An arginine projects from a helix near the N-terminus of the target, a helix-turn-helix domain-containing protein from Oscillospiraceae. The binder was an antibody Fv, numbered here sequentially along its heavy and light chains. Every structure and binding outcome below was computed, and none was measured.

Target: MRSFSLRFFGQRLLALRQEQHLTQKAMAEYLGCTASNYQKMEYGQVNVSASTLAALSARFSVSTDYLLGLSDQR

Starting design: VH: EVQLQESGAELMKPGASVKISCKATGYNIAEDYTEWIKQRPGHSLEWIGEILPGLGQIYYNEKVKGKVTFTADASSNTAYMQLSSLTSEDSAVYYCARARSAIDYWGQGTTLTVSS VL: DIELTQSPATLSVTPGDSVSLSCRASQSVSIYLHWYQQKSHESPRLLIKYATSRASGIPSRFSGSGSGTDFTLSINSVETEDFGVYFCQQMSSPPITFGGGTKLDIK

Backbone model:
Amino acid sequence: MRSFSLRFFGQRLLALRQEQHLTQKAMAEYLGCTASNYQKMEYGQVNVSASTLAALSARFSVSTDYLLGLSDQR
Amino acid sequence: EVQLQESGAELMKPGASVKISCKATGYNIAEDYTEWIKQRPGHSLEWIGEILPGLGQIYYNEKVKGKVTFTADASSNTAYMQLSSLTSEDSAVYYCARARSAIDYWGQGTTLTVSS
Amino acid sequence: DIELTQSPATLSVTPGDSVSLSCRASQSVSIYLHWYQQKSHESPRLLIKYATSRASGIPSRFSGSGSGTDFTLSINSVETEDFGVYFCQQMSSPPITFGGGTKLDIK
């Protein structure tokens, strides 16, 4: 079983954003944060709250386990 | 200017342990990932793992689990990698490096030689 | 683990030639493919990130292309300073892995 990695959470987030052709600015607006803070999420340099994780799960229609890299099943 | 300065070359005997240091200047190691990479002669680069000290994030390649330990000292802005139970397979150049998106800055490398 | 296969293993050229180096991944790495140059007795140096983006200070004769599983590093008009080993590296999923390298030699 894969252990959690904040870096790979961030990279999976970046990949989902690019699949949807969204800008980092658009994601920051959706989450109610600065574009700089959103970019740090994609770099794995900040933690996200549970409510942010839930919002991302809803935005991309993927499981939280997928976002966290604990499963490859969306 | 960003720089990573590693500790000097090491000559070690099998079974010993060694601690390689990686002093950063130009950025705060607590806020960035430090990567550790092994390069043996005639082999490709091998990722050992990474540490983000400020958030307590450590990730080891499963192939080296139990062999390596990462630590960091924020007051000296220095990351460390300890290798234990050394064998000849551990003889290599070891790099520390910084990665934000890709690995953008590399240390000069530490040559470790393990011989009987 | 995602395996990266680089070809050719060695490429011998004359300065001024244009070359293409291949990196193939065992499964999709999306755009998380980076290229590094390592000259003799030196540390690796980042050339291309995210398959296509040149790192700061990298000459425009270097370019990258591809996505998914097939990637190419192109060097237009090789210069004498370009000889060395080139590695691709994926960061799509752990563990981070590198290709075996392509040695660019003077003919």
């Amino acid at each position: 079983m894969r252990s959690f990695s904040l870096r790979f959470f961030g990279q999976r987030l970046l990949a989902l954003r690019q699949e949807q052709h969204l800008t980092q600015k658009a994601m920051a607006e959706y989450l109610g944060c600065t574009a700089s803070n959103y970019q740090k999420m994609e770099y794995g340099q900040v933690n996200v709250s549970a409510s942010t994780l839930a919002a991302l799960s809803a935005r991309f229609s993927v499981s939280t386990d997928y976002l966290l890299g604990l499963s490859d099943q969306r | 200017e960003v720089q990573l300065q590693e500790s000097g070359a090491e000559l070690m005997k099998p079974g010993a342990s060694v601690k390689i240091s990686c002093k950063a200047t130009g950025y705060n190691i607590a806020e960035d990932y430090t990567e550790w990479i092994k390069q043996r002669p005639g082999h490709s680069l091998e990722w050992i793992g990474e540490i983000l000290p400020g958030l307590g994030q450590i990730y080891y390649n499963e192939k080296v689990k139990g062999k390596v330990t990462f630590t960091a000292d924020a007051s000296s802005n220095t990351a460390y990698m300890q290798l234990s139970s050394l064998t000849s397979e551990d003889s290599a150049v070891y790099y520390c490096a910084r990665a934000r998106s890709a690995i953008d800055y590399w240390g000069q490398g530490t040559t470790l030689t393990v011989s009987s | 683990d995602i395996e990266l296969t680089q070809s050719p293993a060695t490429l011998s050229v004359t300065p001024g030639d244009s070359v293409s180096l291949s990196c193939r991944a065992s499964q999709s790495v999306s755009i998380y493919l980076h290229w590094y140059q390592q000259k003799s007795h030196e540390s690796p140096r980042l050339l291309i990130k995210y398959a296509t983006s040149r790192a700061s200070g990298i000459p425009s004769r270097f370019s990258g292309s591809g996505s998914g599983t097939d990637f190419t590093l192109s060097i237009n008009s090789v210069e004498t300073e370009d000889f060395g080993v080139y590695f691709c590296q994926q960061m799509s999923s752990p563990p981070i892995t590198f290709g075996g390298g392509t040695k660019l030699d003077i003919k």

In the starting model, that arginine, target R7, formed salt bridges with heavy E35 and E50 and lay against heavy Y33. Heavy D32 and L55 met the target loop at Q45 and V46, while light Y32, M91 and P94 covered the helical target residues F8, Q11, L14 and A15. Each mutant was made from, and compared with, the working design, the best one up to that point.

## Mutant 1

Heavy Q57R + light Y50I was predicted to leave binding about the same and was not kept. Heavy Q57 had rested against target L6 and hydrogen-bonded to its backbone, whereas the arginine only grazed target F4 and N47. Light 50 remained marginal with either side chain. The bond to L6 therefore appeared dispensable.

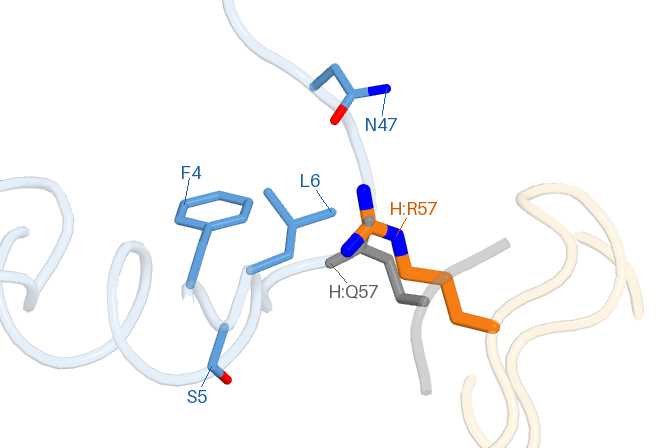
Heavy Q57R near target F4, S5, L6 and N47, with the old side chain in gray, the new one in orange and target residues in blue. Here and below, any dashes link polar atoms that lie close in one sampled model; the text follows the consensus of the predictions, so the two can differ.

## Mutant 2

Heavy Y33N + A99E gave a large predicted loss and was discarded. Heavy Y33 had lain against target R7 and G44 and bonded to their backbones, and the backbone of heavy A99 had bonded to R7. The mutant could not be placed reliably. Removing the ring or crowding another acid beside R7 might each have been responsible.

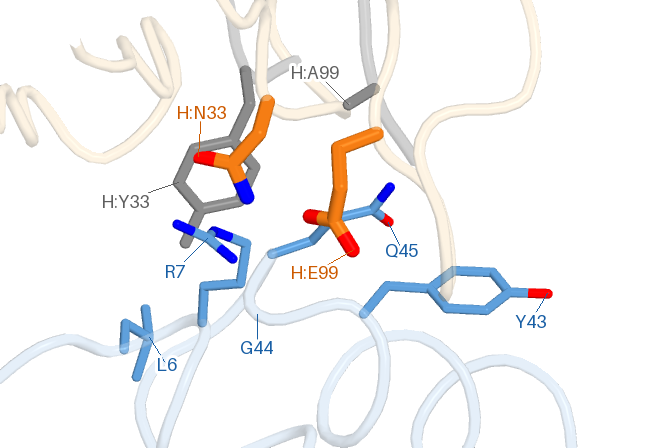
Heavy Y33N + A99E with target L6, R7, Y43, G44 and Q45.

## Mutant 3

Heavy Y33W + S101E was predicted to improve binding and became the working design. The tryptophan kept the contact with target R7 and hydrogen-bonded to the backbone of target Y43 and G44. Heavy E101 reached Y43, which the serine had only brushed. A broad indole suits an arginine neighbor, but the mutations were not tested separately.

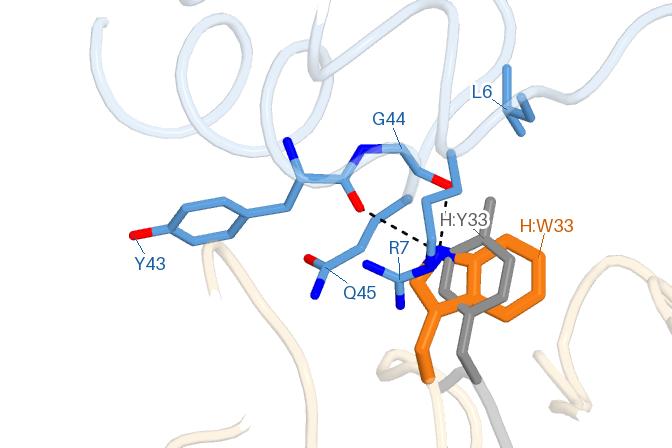
Heavy Y33W with target L6, R7, Y43, G44 and Q45.

## Mutant 4

For light S30Y, no appreciable change in affinity was expected, and the working design stood. The serine had made no stable contact, while the tyrosine reached target A15. This added contact at the rim apparently counted for little.

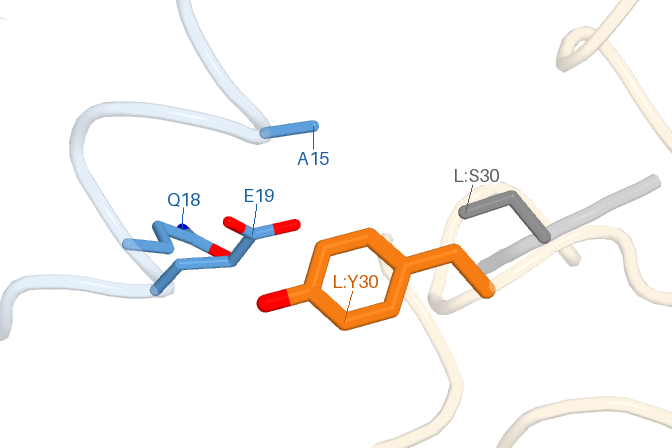
Light S30Y near target A15, Q18 and E19.

## Mutant 5

Heavy Y59W + R100W was expected to reduce affinity and was dropped. Heavy W59 settled against target S5, which the tyrosine had only skimmed. Heavy W100 retained the arginine's contact with target Y43 and added a backbone hydrogen bond to target R7. These contacts did not explain the loss.

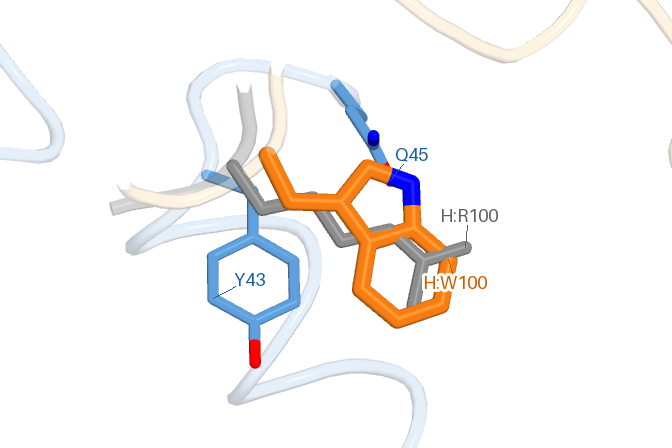
Heavy R100W beside target Y43 and Q45.

## Mutant 6

Heavy E101Q was neutral in the prediction and was not adopted. Glutamine lay against target Y43 as glutamate had, although the backbone bonds from heavy W33 to Y43 and heavy A99 to target R7 lapsed. The negative charge at this position thus seemed unnecessary.

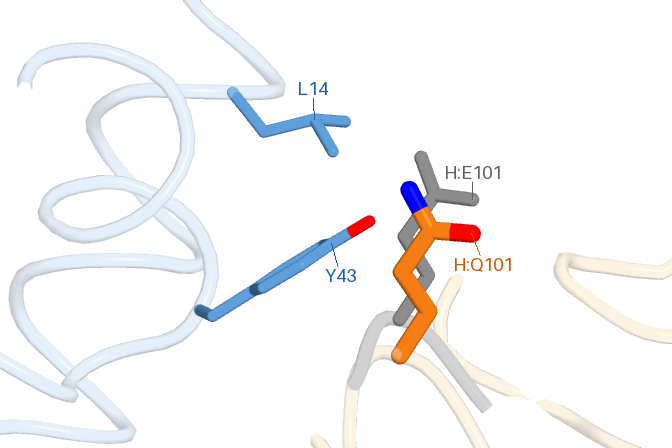
Heavy E101Q beside target L14 and Y43.

## Mutant 7

Heavy L55Y + light P94F was expected neither to help nor to hurt, so the working design stayed. Heavy Y55 extended the leucine's contact with target V46 to L6 and N47. Light F94 touched target S5 as well as F8, which the proline had already met. The backbone bonds from heavy W33 to target Y43 and heavy A99 to target R7 were lost, and the wider coverage brought no net benefit.

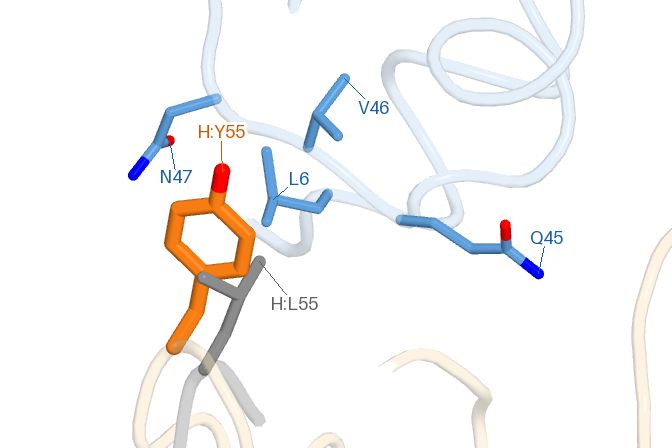
Heavy L55Y among target L6, Q45, V46 and N47.

## Mutant 8

Predicted binding was essentially unchanged by light S93E + P94T, which was set aside. Light E93 came near target R2 without forming a salt bridge, and threonine took over the proline's contact with target F8. That contact evidently did not require proline.

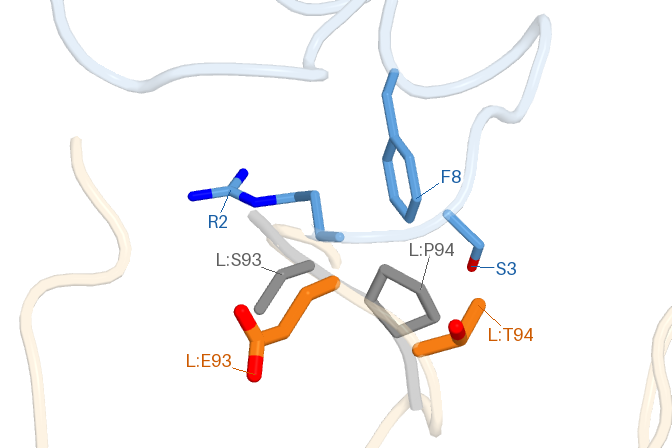
Light S93E + P94T near target R2, S3 and F8.

## Mutant 9

Heavy L55P + E101L brought no clear predicted gain or loss and was not retained. Heavy 55 exchanged its contact with target V46 for one with L6. Heavy L101 kept target Y43 and added L14, a reasonable pairing for a nonpolar side chain, though without overall advantage.

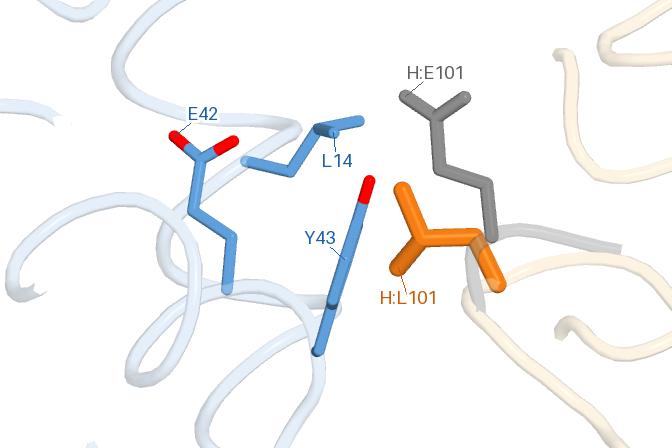
Heavy E101L beside target L14, E42 and Y43.

## Mutant 10

Heavy E31L + E101M was predicted to impair binding and was rejected. Heavy 31, previously peripheral, gained a backbone hydrogen bond to target Q45. The methionine contacted target L14 as well as Y43, much as leucine had in mutant 9. Heavy E50 lost its close packing with target R7, but the cause of the decline remained unclear.

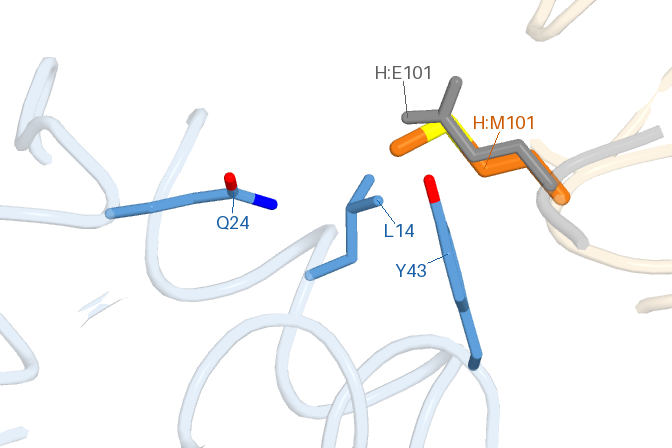
Heavy E101M near target L14, Q24 and Y43.

## Mutant 11

Light P94F produced a large predicted gain and was carried forward. Where proline had met only target F8, phenylalanine covered both S5 and F8, plausibly benefiting from contact between aromatic rings. The gain came despite losing the backbone bonds from heavy W33 to target Y43 and heavy A99 to target R7. In mutant 7, heavy L55Y had presumably masked this benefit.

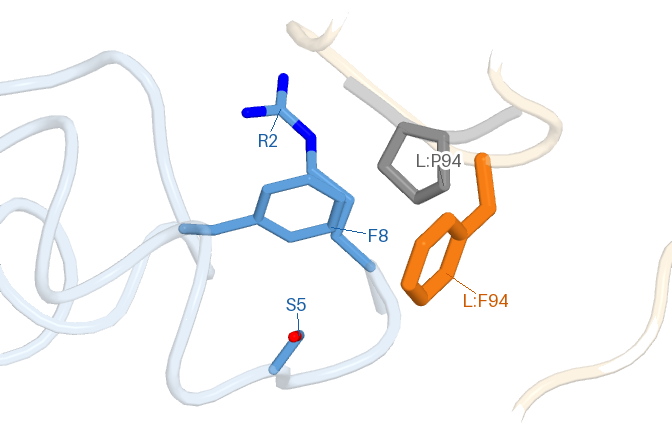
Light P94F with target R2, S5 and F8.

## Mutant 12

Heavy R100L + E101Y was expected to hurt and was not kept. Both positions still contacted target Y43, but the tyrosine lacked the contact with target L14 that heavy E101 made in the current working design. Light Y32 also left target A15. The loop may have fitted less well, although heavy R100 had now been replaced in both this mutant and mutant 5, so its removal was another candidate.

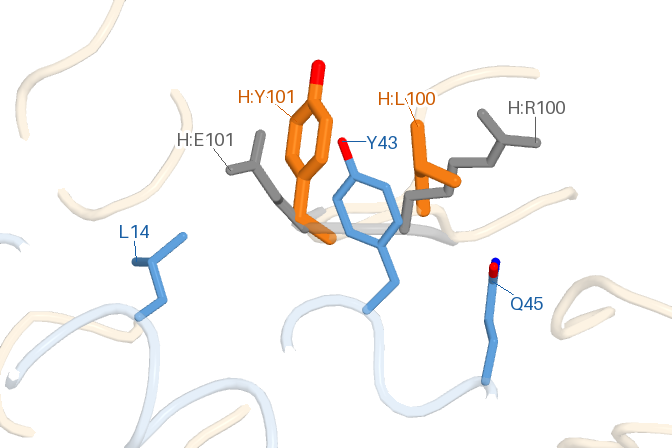
Heavy R100L + E101Y with target L14, Y43 and Q45.

## Mutant 13

Heavy E50N + light Y32L was predicted to impair binding severely and was discarded. The neutral asparagine gave up the salt bridge to target R7. Light L32 preserved the tyrosine's contacts with target Q11 and A15, but the backbone of light M91 lost its hydrogen bond to Q11. The missing salt bridge was a plausible cause, though it was not isolated.

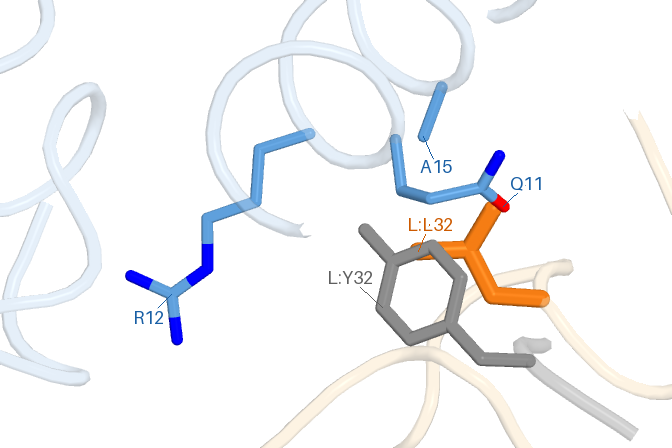
Light Y32L beside target Q11, R12 and A15.

## Mutant 14

A large predicted loss followed heavy L55I + light S92P, and the working design stood. The β-branched isoleucine lost the leucine's contact with target V46. Light 92 stayed marginal, but neighboring light M91 no longer bonded to target Q11. Proline may have distorted the backbone there, whereas leaving V46 had been tolerated in mutant 9.

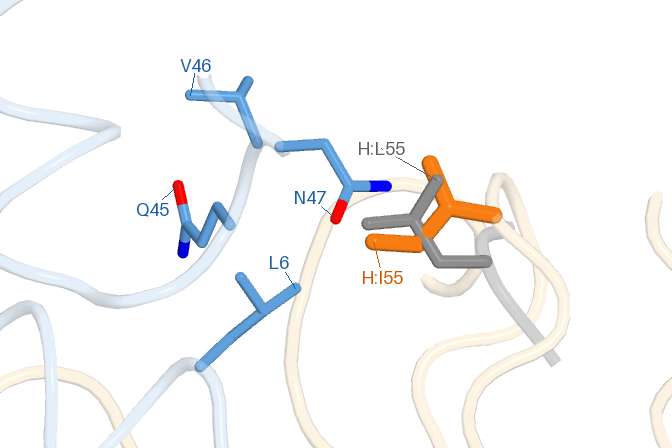
Heavy L55I near target L6, Q45, V46 and N47.

## Mutant 15

Light Y50E + M91S was expected to reduce affinity sharply and was dropped. The glutamate gave up the tyrosine's packing against target L14. Light S91 kept the backbone bond to target Q11 and added another hydrogen bond to it, but lost the methionine's contact with target R7. Polar groups apparently substituted poorly for nonpolar bulk at one or both positions.

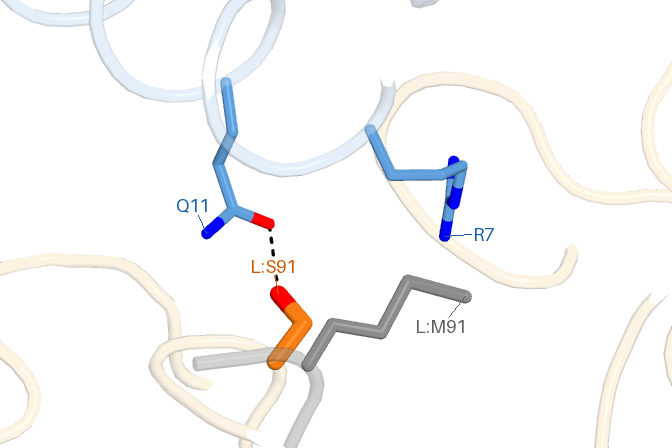
Light M91S with target R7 and Q11.

## Mutant 16

Heavy A99G + light F94Y left predicted affinity about level and was not adopted. Heavy 99 remained at the fringe of target R7. The tyrosine preserved the phenylalanine's contacts with target S5 and F8 and added a hydrogen bond to S5, suggesting that the ring mattered more than the hydroxyl.

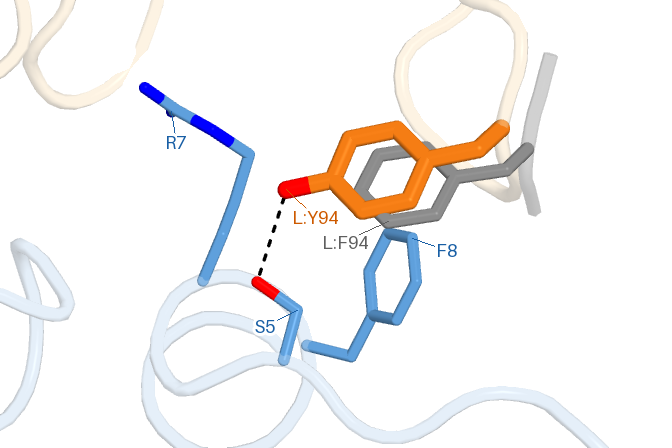
Light F94Y with target S5, R7 and F8.

## Mutant 17

Light S30Y + M91L was expected to enhance affinity and became the working design. Light 30 made no lasting contact before or after. Light L91 retained the methionine's packing against target R7 and backbone bond to Q11, and also reached F8. Heavy E101 came close to the like-charged target E42. The contacts pointed to the leucine, as did the neutral mutant 4, but it was never tested alone.

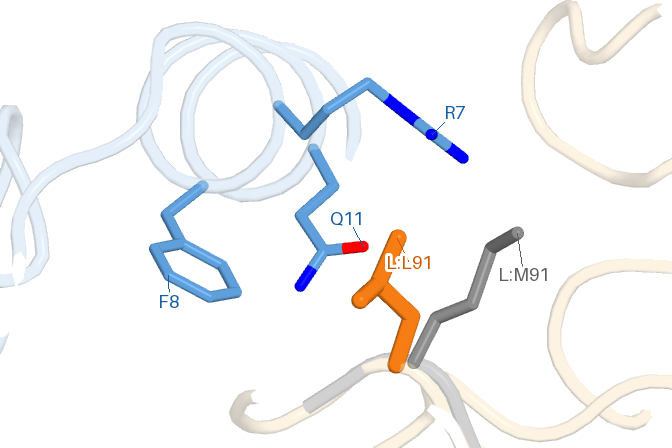
Light M91L with target R7, F8 and Q11.

## Mutant 18

Heavy E50W + light L91Y resulted in a large predicted loss and was rejected. Heavy E50 had supplied a salt bridge to target R7, and light L91 had fitted against R7 and F8. No reliable binding orientation emerged for the mutant. Lost charge pairing and crowding by the larger rings were both possible explanations.

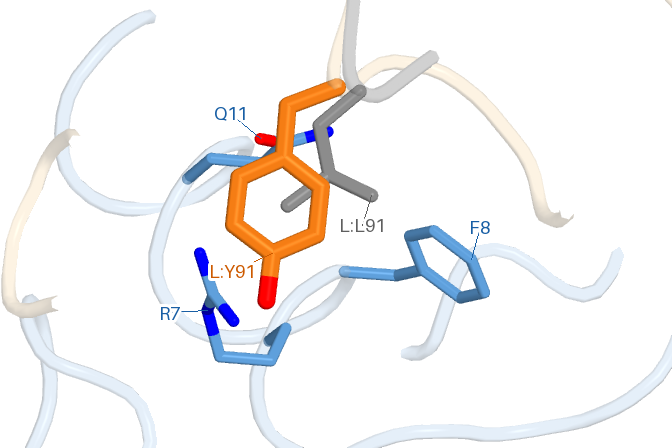
Light L91Y, laid onto the earlier design's pose, with target R7, F8 and Q11.

## Final design and site preferences

Mutant 17 was the best design overall, carrying heavy Y33W + S101E and light S30Y + M91L + P94F. It had a confidently modelled interface and was predicted to bind far better than the starting design.

Final design: VH: EVQLQESGAELMKPGASVKISCKATGYNIAEDWTEWIKQRPGHSLEWIGEILPGLGQIYYNEKVKGKVTFTADASSNTAYMQLSSLTSEDSAVYYCARAREAIDYWGQGTTLTVSS VL: DIELTQSPATLSVTPGDSVSLSCRASQSVYIYLHWYQQKSHESPRLLIKYATSRASGIPSRFSGSGSGTDFTLSINSVETEDFGVYFCQQLSSFPITFGGGTKLDIK

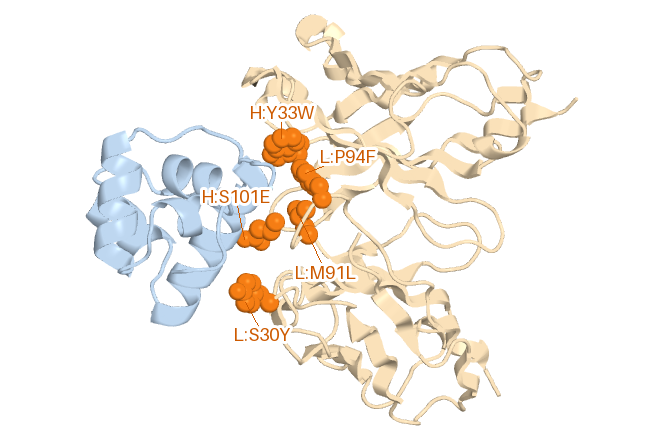
The final complex, with the target in pale blue, the binder in pale orange and side chains differing from the start as orange spheres.

The predictions favored enclosing target R7 with acids at heavy 35 and 50, an aromatic ring at heavy 33 and a medium-sized nonpolar side chain at light 91, whose backbone bonded to target Q11. The clearest single preference was for an aromatic residue at light 94, over target S5 and F8. Tyrosines at light 32 and 50 covered target Q11 and L14, and heavy D32 and L52 held target Q45. Heavy R100 and E101 met target Y43, with position 101 appearing to need reach more than charge.

The predictions disfavored mutants that removed the heavy 50 acid or heavy 33 ring, replaced heavy R100, put serine or tyrosine at light 91, or introduced proline at light 92. Each of these changes came with a second mutation, so individual blame remained uncertain. Extra rim contacts and added hydrogen bonds were not reliably rewarded, and the models favored preserving the environment of target R7 while covering F8 more fully.